Changes to a minibinder against a ribonuclease P protein

The target's only tryptophan lies at one side of the binding site, near a long helix that mixes aromatic, aliphatic and charged side chains. The target is the ribonuclease P protein component of an Acidobacteriota bacterium, and the binder is a helical miniprotein of 83 residues. All structures and effects described here are computed, and none has been confirmed by experiment.

The target sequence is: MKPQKLRNSKQFRRVYDHGKRFHAPYFSIFFLSNEEAVQRIGITVTRKIGSAVVRNRCKRRLREIIKQYFPAVTGDCEWEKIGLDMVINVRSSFIDSSFDELKKSFSKVVDRYYLSVFDEQQKKAVNEECE

The starting binder is: NEDDEELDAELKEVLEKSVERLGRKIGLSDEEKAEKRKAALENPGVREAMRKLREARRKGEFTAFVSYLKEMMEIVEEIVRAQ

Co-folded model of the target and the binder:
Amino acid sequence: MKPQKLRNSKQFRRVYDHGKRFHAPYFSIFFLSNEEAVQRIGITVTRKIGSAVVRNRCKRRLREIIKQYFPAVTGDCEWEKIGLDMVINVRSSFIDSSFDELKKSFSKVVDRYYLSVFDEQQKKAVNEECE
Amino acid sequence: NEDDEELDAELKEVLEKSVERLGRKIGLSDEEKAEKRKAALENPGVREAMRKLREARRKGEFTAFVSYLKEMMEIVEEIVRAQ
């Protein structure tokens, strides 16, 4: 399944205000769970990164990484049931980094986020059984 | 390699927290929880799931990563709950 785009300032603001921030060498990523079982992604490249040409290149490369990381899936994949809003802020170190290094860094951040979600879900489930 | 080592450490931490939570819920002593942690880490099914998780991370296959993580943790729960 292809992730949707975050489309308006309200959606971005909600993720910035309530999301959990993860830092990496080439970007920082905010993650916010949602109850809609959809994946949404917003990309922010500020003017400090460079010219419009540079910023658009960053966005294109990042969208390709996302496309390769979130391929279409079928059946009852547990991933498709996870609602997630994500905002990715590009750092200047992104500009001159190889595609493979950026993809590897992105994968690590998303995996770390999922491990934290899994931990929280188990903690919640155990507490509910005790009550 | 270094990426595999980082993942192994992350997975070990998740595993150990799970044993602690589940063990406390079912009333295991600290000694019993330590035995369950060791059993889980040495379990062939857990080791195989961790190998698959490393491969999924290397390939960037998040759906597979989620599936193998669930598989690993189901085995861990079985170990903790075993009499």

Each round alters the template, meaning the best design so far.

Round 1 puts tyrosine in place of the binder's Arg21 and glycine in place of its Lys70. Arg21 forms a salt bridge with the target's Asp119, hydrogen-bonds to Gln122 and rests against Lys123, while Lys70 pairs with the target's Glu78. Under this variant, interaction with the target is predicted to be strongly disfavoured, and no reliable pose emerges. Both changes remove a charge pair, and glycine may also loosen the binder's fourth helix, but their effects cannot be separated.

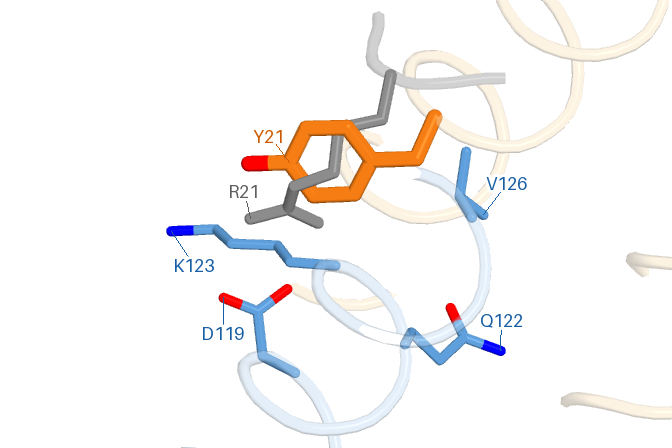
Tyrosine in place of binder Arg21 near target Asp119, Gln122, Lys123 and Val126, with the old side chain gray, the new one orange and the target's residues blue. The close-ups each come from a single predicted structure, whose polar contacts are dashed; the discussion ignores those that don't recur across predictions.

Round 2 sets tyrosine in place of the binder's Leu11, which grazes the target's Leu115, and isoleucine in place of its Arg57, which lies against the target's Lys108 and bridges to Asp111. Once these are adopted, the binder is expected to bind far more loosely, and its position becomes uncertain. Isoleucine cannot pair with an aspartate and tyrosine may crowd its neighbours, so either could be responsible.

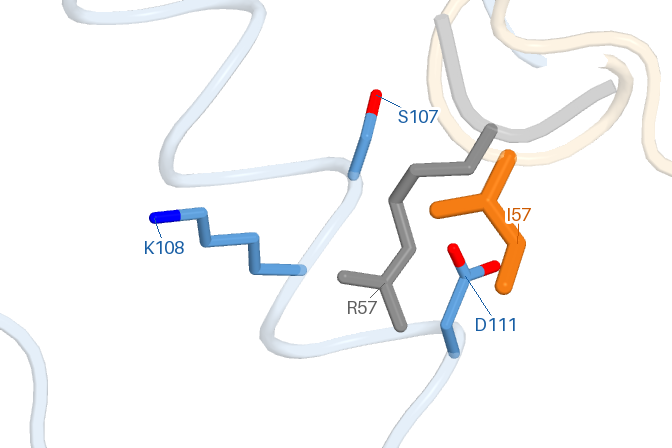
Isoleucine in place of binder Arg57, laid onto the earlier design's pose beside target Ser107, Lys108 and Asp111.

Round 3 introduces aspartate in place of Glu61, a binder loop residue with no lasting target contact. With this change introduced, modelled binding improves, and the variant becomes the template. Asp61 only brushes the target's Tyr69, but the binder's Phe62 now reaches the target's Phe70, and its Glu10 bridges to the target's Arg112. The benefit is probably indirect, with the shorter side chain settling the loop just before the fourth helix.

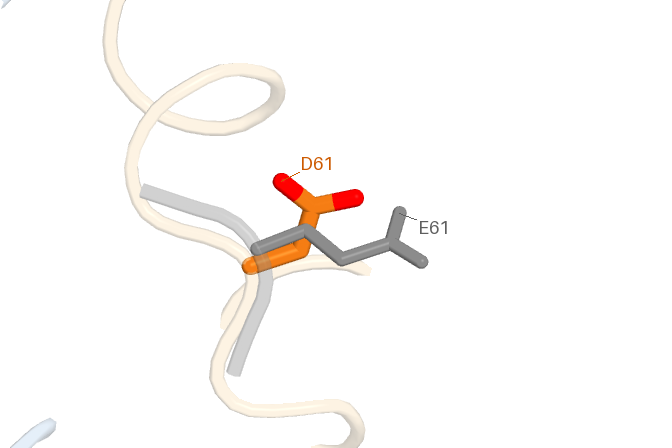
Aspartate in place of binder Glu61, with no target residue close enough to be drawn.

Round 4 tests arginine in place of the binder's Leu11, the first-helix residue in light contact with the target's Leu115. With arginine, predicted binding comes out much weaker than for the template, and the complex has no dependable arrangement. So faint a contact does not explain the loss. Leu11 may support the binder's own packing, a role that a long charged side chain would fill poorly.

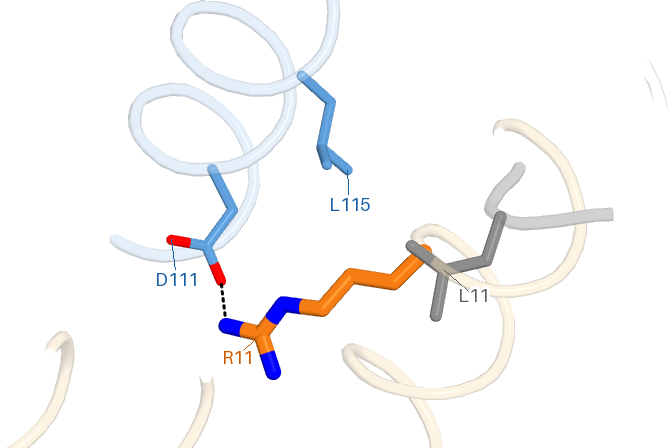
Arginine in place of binder Leu11, near target Asp111 and Leu115.

Round 5 places glutamate in place of the binder's Arg21, which engages the target's Asp119, Gln122, Lys123 and Val126. Under the glutamate variant, the computed interaction is disfavoured. Glu21 finds a salt bridge with the target's Lys123 but sits close to the like charge of Asp119, and the binder's Lys25 loses the target's Glu129. The new pairing apparently cannot repay the repulsion and the lost arginine contacts.

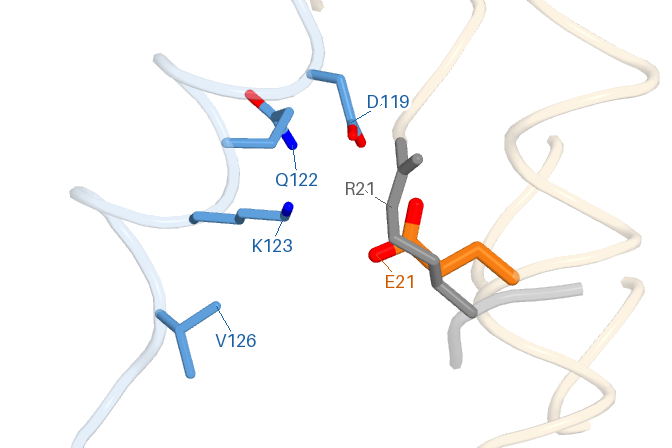
Glutamate in place of binder Arg21, among target Asp119, Gln122, Lys123 and Val126.

Round 6 combines three binder changes: isoleucine in place of Leu11, histidine in place of Arg21 and phenylalanine in place of Val66. The first two positions face the target's Leu115 and Asp119, respectively, and Val66 sits against its Glu78 and Tyr114. Once this set is adopted, the binder is predicted to hold the target much more loosely, without a trustworthy pose. A ring may be too large for the valine's space, though the other changes could matter as much.

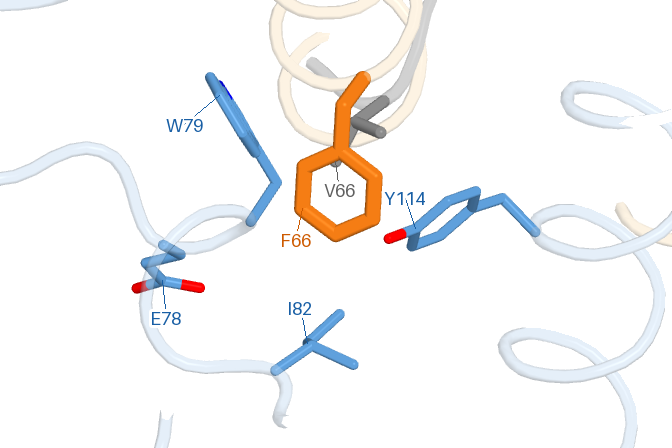
Phenylalanine in place of binder Val66, near target Glu78, Trp79, Ile82 and Tyr114.

Round 7 gives the binder phenylalanine in place of Arg21, threonine in place of Phe62 and phenylalanine in place of Thr63. Arg21 holds the target's Asp119, Phe62 nestles among its Tyr69, Phe70, Trp79, Val110 and Tyr114, and Thr63 touches its Cys77 and hydrogen-bonds to Trp79. If these are introduced, binding is expected to weaken sharply, and the binder cannot be placed with confidence. Threonine is unlikely to fill the aromatic pocket, but the simultaneous loss of polar contacts prevents singling it out.

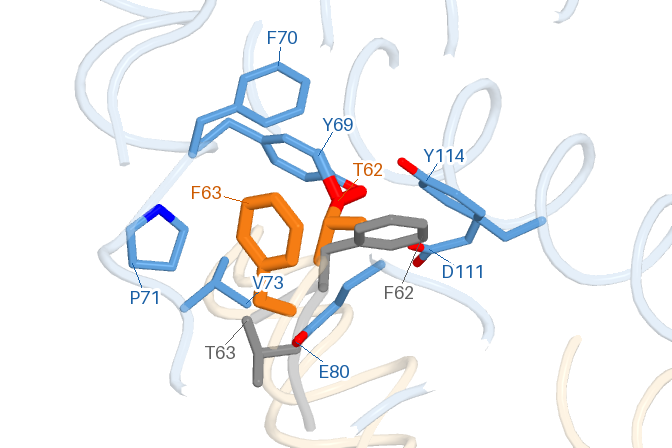
Threonine in place of binder Phe62 and phenylalanine in place of Thr63, with target residues including Tyr69, Phe70 and Tyr114.

Round 8 uses phenylalanine in place of Glu6, aspartate in place of Glu10 and lysine in place of Arg57. These binder residues form salt bridges with the target's Lys108, Arg112 and Asp111, respectively. With all three changes, modelled binding comes out far weaker than for the template, and no settled pose is found. One charge disappears and two lose reach, which plausibly disrupts the pairings along the target's long helix.

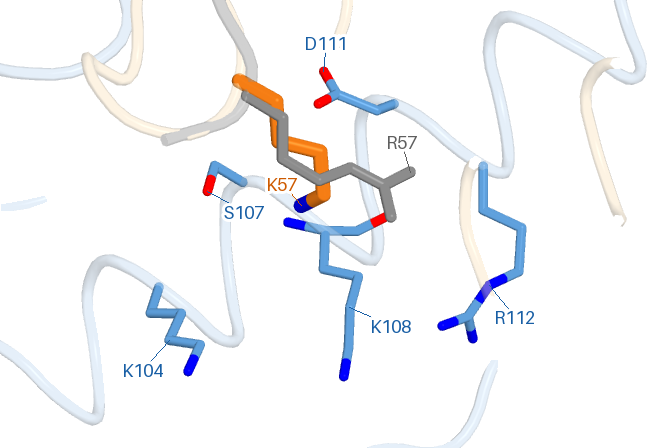
Lysine in place of binder Arg57, laid onto the earlier design's pose near target residues including Ser107, Lys108 and Asp111.

Round 9 brings glutamate in place of the binder's Arg51, which has no regular target contact, and phenylalanine in place of its Gly60, a loop residue that skims the target's Tyr69 and Ser107. Under this variant, the predicted interaction is strongly favoured, and both changes enter the template. Phe60 lies against the target's Ile65, Gln68, Tyr69, Lys103 and Ser107, although the binder's Thr63 loses its hydrogen bond to the target's Trp79. A ring covering surface that glycine left open is the likely explanation. Glu51 remains out of contact, but its share is not tested separately.

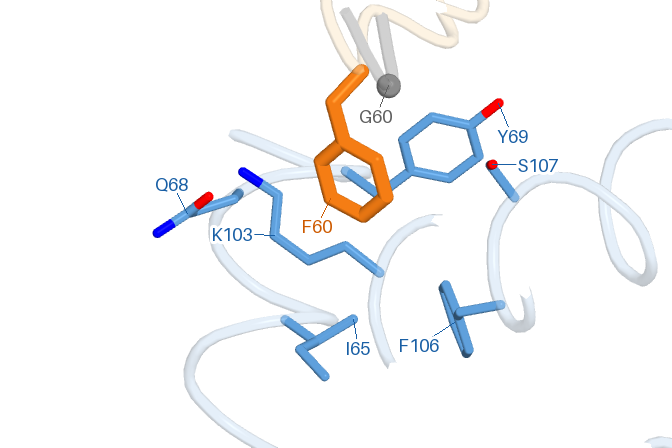
Phenylalanine in place of binder Gly60, among target Ile65, Gln68, Tyr69, Lys103, Phe106 and Ser107.

Round 10 puts glutamine in place of both Phe65 and Arg81 in the binder's fourth helix. Phe65 rests on the target's Asp111 and Leu115, and Arg81 bridges to its Glu129. Once the pair is adopted, the binder is computed to bind much more loosely. Gln65 hydrogen-bonds to Asp111 but leaves Leu115, and Gln81 keeps no stable contact. One new hydrogen bond seems a poor exchange for a nonpolar ring and a salt bridge together.

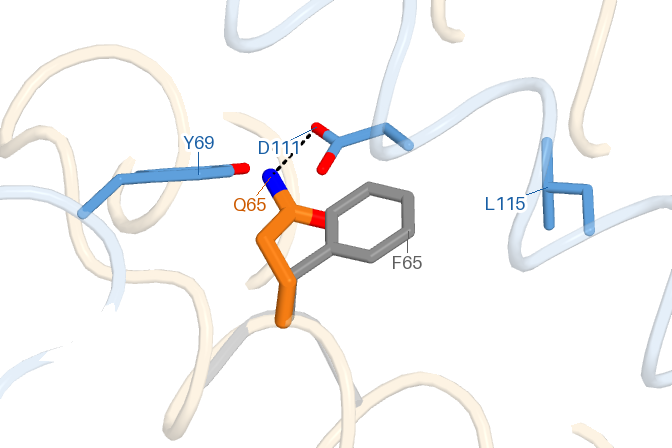
Glutamine in place of binder Phe65, near target Tyr69, Asp111 and Leu115.

Round 11 tries glutamine in place of Arg47, a residue of the binder's third helix without a consistent target contact. If glutamine is introduced, binding is predicted to stay about the same, so the template is unchanged. Gln47 also stays clear of the target, which probably explains the tolerance.

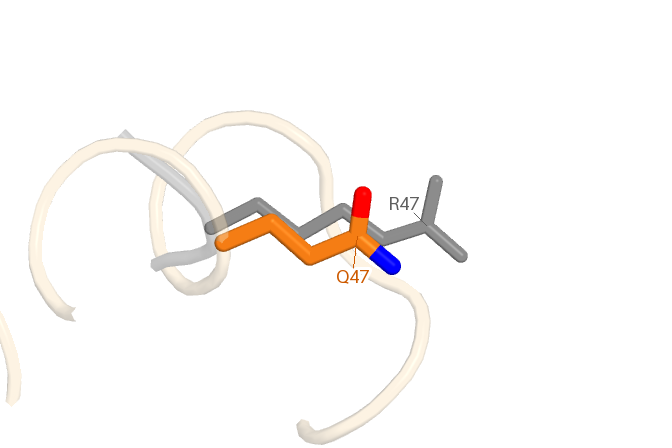
Glutamine in place of binder Arg47, with no target residue near enough to be drawn.

Round 12 sets isoleucine in place of the binder's Lys17, which just reaches the target's Asp119, and methionine in place of its Arg57, which contacts the target's Ser107 and Lys108 and pairs with Asp111. With these changes, expected binding comes out far below the template's, and the pose is unresolved. Methionine offers length without charge, so the missing bridge to Asp111 is a reasonable suspect, although Ile17 may contribute.

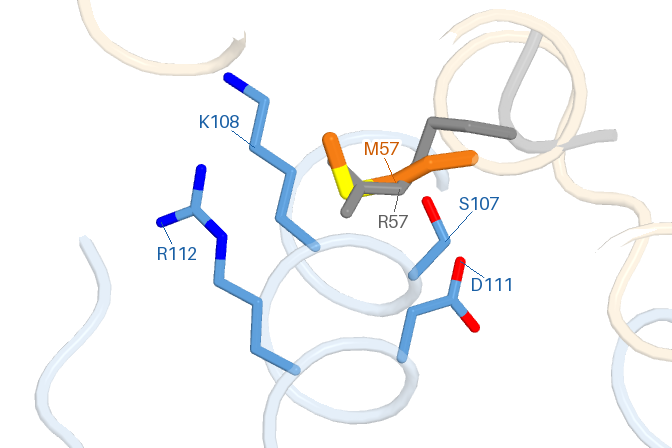
Methionine in place of binder Arg57, near target Ser107, Lys108, Asp111 and Arg112.

Round 13 gives the binder serine in place of Lys25, valine in place of Leu69 and leucine in place of Met73. Lys25 touches the target's Val126 and bridges to Glu129, Leu69 meets the target's Tyr114, Leu115 and Phe118, and Met73 also meets Phe118. Under this variant, the modelled interaction is favoured, and all three changes are carried forward. Val69 keeps Leu115 and Phe118, while Ser25 and Leu73 make only glancing contact. Elsewhere, the binder's Arg21 and Leu22 settle against the target's Gln122 and its Thr63 regains the hydrogen bond to Trp79, though some other packing is lost. Shorter side chains may let the helices seat differently, but no single change can take the credit.

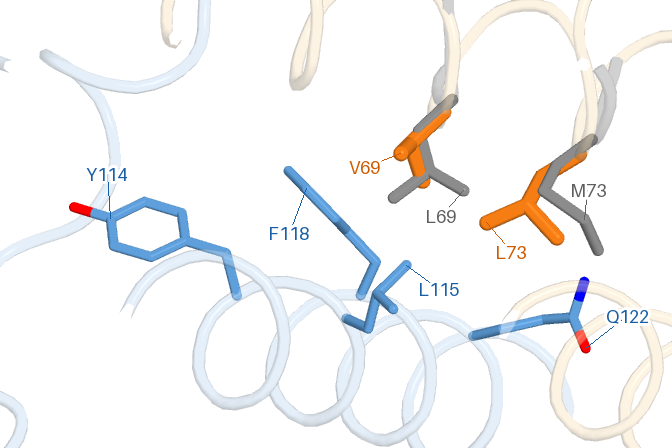
Valine in place of binder Leu69 and leucine in place of Met73, facing target Tyr114, Leu115, Phe118 and Gln122.

Round 14 introduces glutamine in place of the binder's Glu6, a salt-bridge partner of the target's Lys108, and tyrosine in place of its Lys17, at the fringe of the target's Asp119. Once these are adopted, the binder is predicted to bind far more loosely. Gln6 makes only a hydrogen bond to Lys108, and Tyr17 leans on Asp119. The binder's Glu10 also loses its bridge to the target's Arg112, and its Arg21 the hydrogen bond to Gln122, suggesting a disturbance along the first helix.

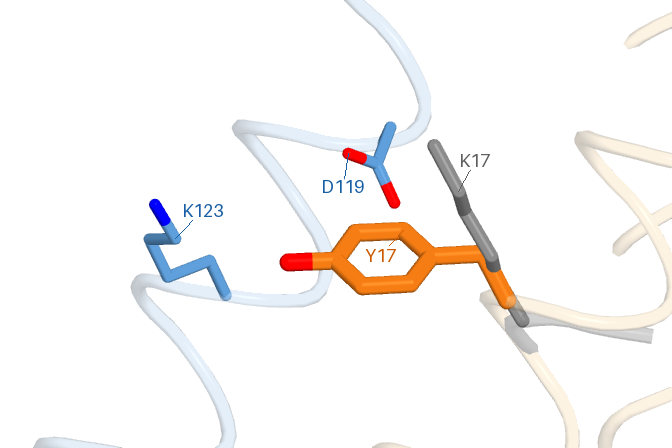
Tyrosine in place of binder Lys17, near target Asp119 and Lys123.

Round 15 tests lysine alone in place of the binder's Arg57, which lies along the target's Lys108 and pairs with Asp111. If lysine is introduced, computed binding weakens. Lys57 keeps the salt bridge and hydrogen-bonds to the target's Ser107, but no longer rests on Lys108 and Asp111. Charge alone thus seems insufficient, and arginine's broad, flat guanidinium group probably adds useful packing.

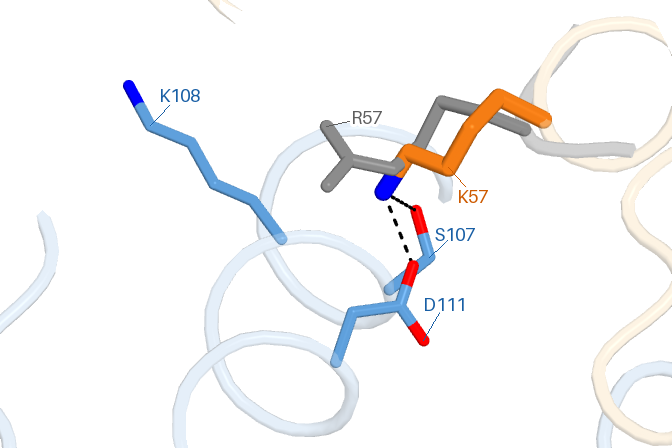
Lysine in place of binder Arg57, beside target Ser107, Lys108 and Asp111.

Round 16 tests histidine alone in place of the binder's Arg21, which spans the target's Asp119, Gln122, Lys123 and Val126. With histidine, predicted binding comes out weaker than for the template. His21 retains only the contact with Lys123, presumably because it is too short and too seldom charged to replace arginine.

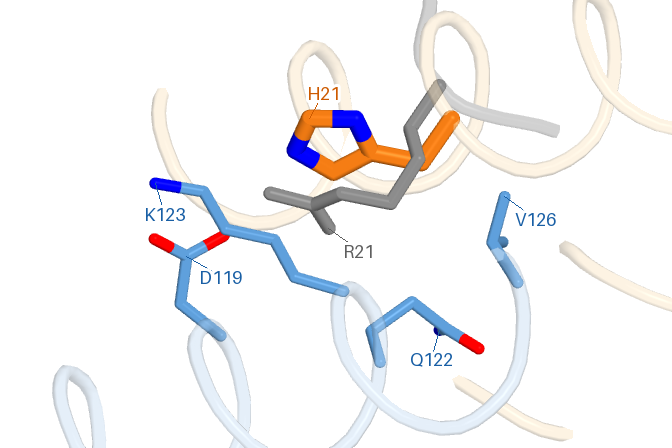
Histidine in place of binder Arg21, near target Asp119, Gln122, Lys123 and Val126.

Round 17 puts lysine in place of the binder's Arg21, with the same target partners at stake. Under the lysine variant, interaction is predicted to be disfavoured. Lys21 preserves the bridge to the target's Asp119 and the contact with Lys123, but loses Gln122 and Val126. Arginine appears to suit this spot because it can pair with the acid and hydrogen-bond to the amide at once.

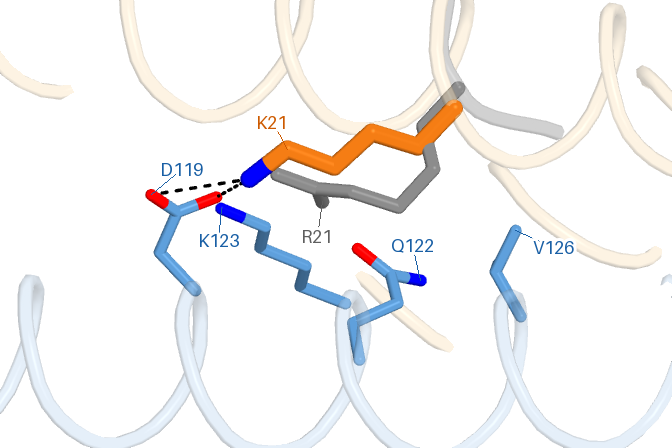
Lysine in place of binder Arg21, near target Asp119, Gln122, Lys123 and Val126.

The best design overall is the template from round 13, which has a confidently modelled interface and is predicted to bind far better than the start. It carries Ser25, Glu51, Phe60, Asp61, Val69 and Leu73.

Its sequence is: NEDDEELDAELKEVLEKSVERLGRSIGLSDEEKAEKRKAALENPGVREAMEKLREARRKFDFTAFVSYVKEMLEIVEEIVRAQ

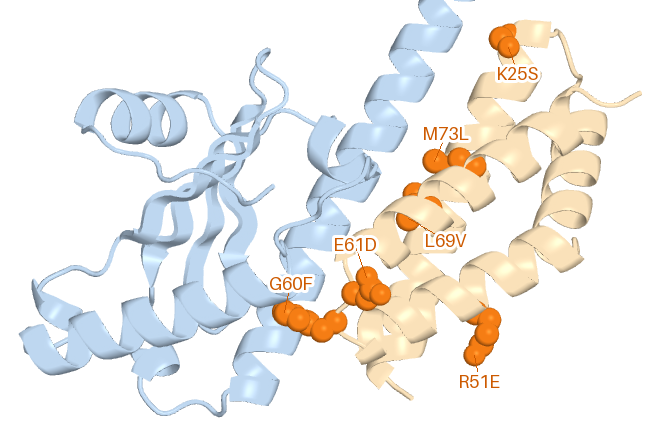
The whole final complex, with the target pale blue, the binder pale orange and the side chains that differ from the start as orange spheres.

For this target, the predictions favour aromatic rings at binder positions 60 and 62, the first over the target's Ile65 and Tyr69 and the second in the pocket beside its Trp79 and Tyr114. A short aspartate suits the loop position between them. The target's Leu115 and Phe118 are best met by modest aliphatic side chains, such as the binder's Leu11, Val14, Val66 and Val69. Arginine is preferred at binder positions 21 and 57, opposite the target's Asp119 and Asp111, where even lysine falls short.

On weaker evidence from combined changes, the predictions also favour keeping the binder's Phe65, its Glu6 and Glu10 opposite the target's Lys108 and Arg112, and its Lys70 and Arg81 opposite the target's Glu78 and Glu129. They argue against an acid facing the target's Asp119, arginine at binder position 11, and trading established salt bridges for neutral side chains, although the bridge from binder Lys25 appears dispensable.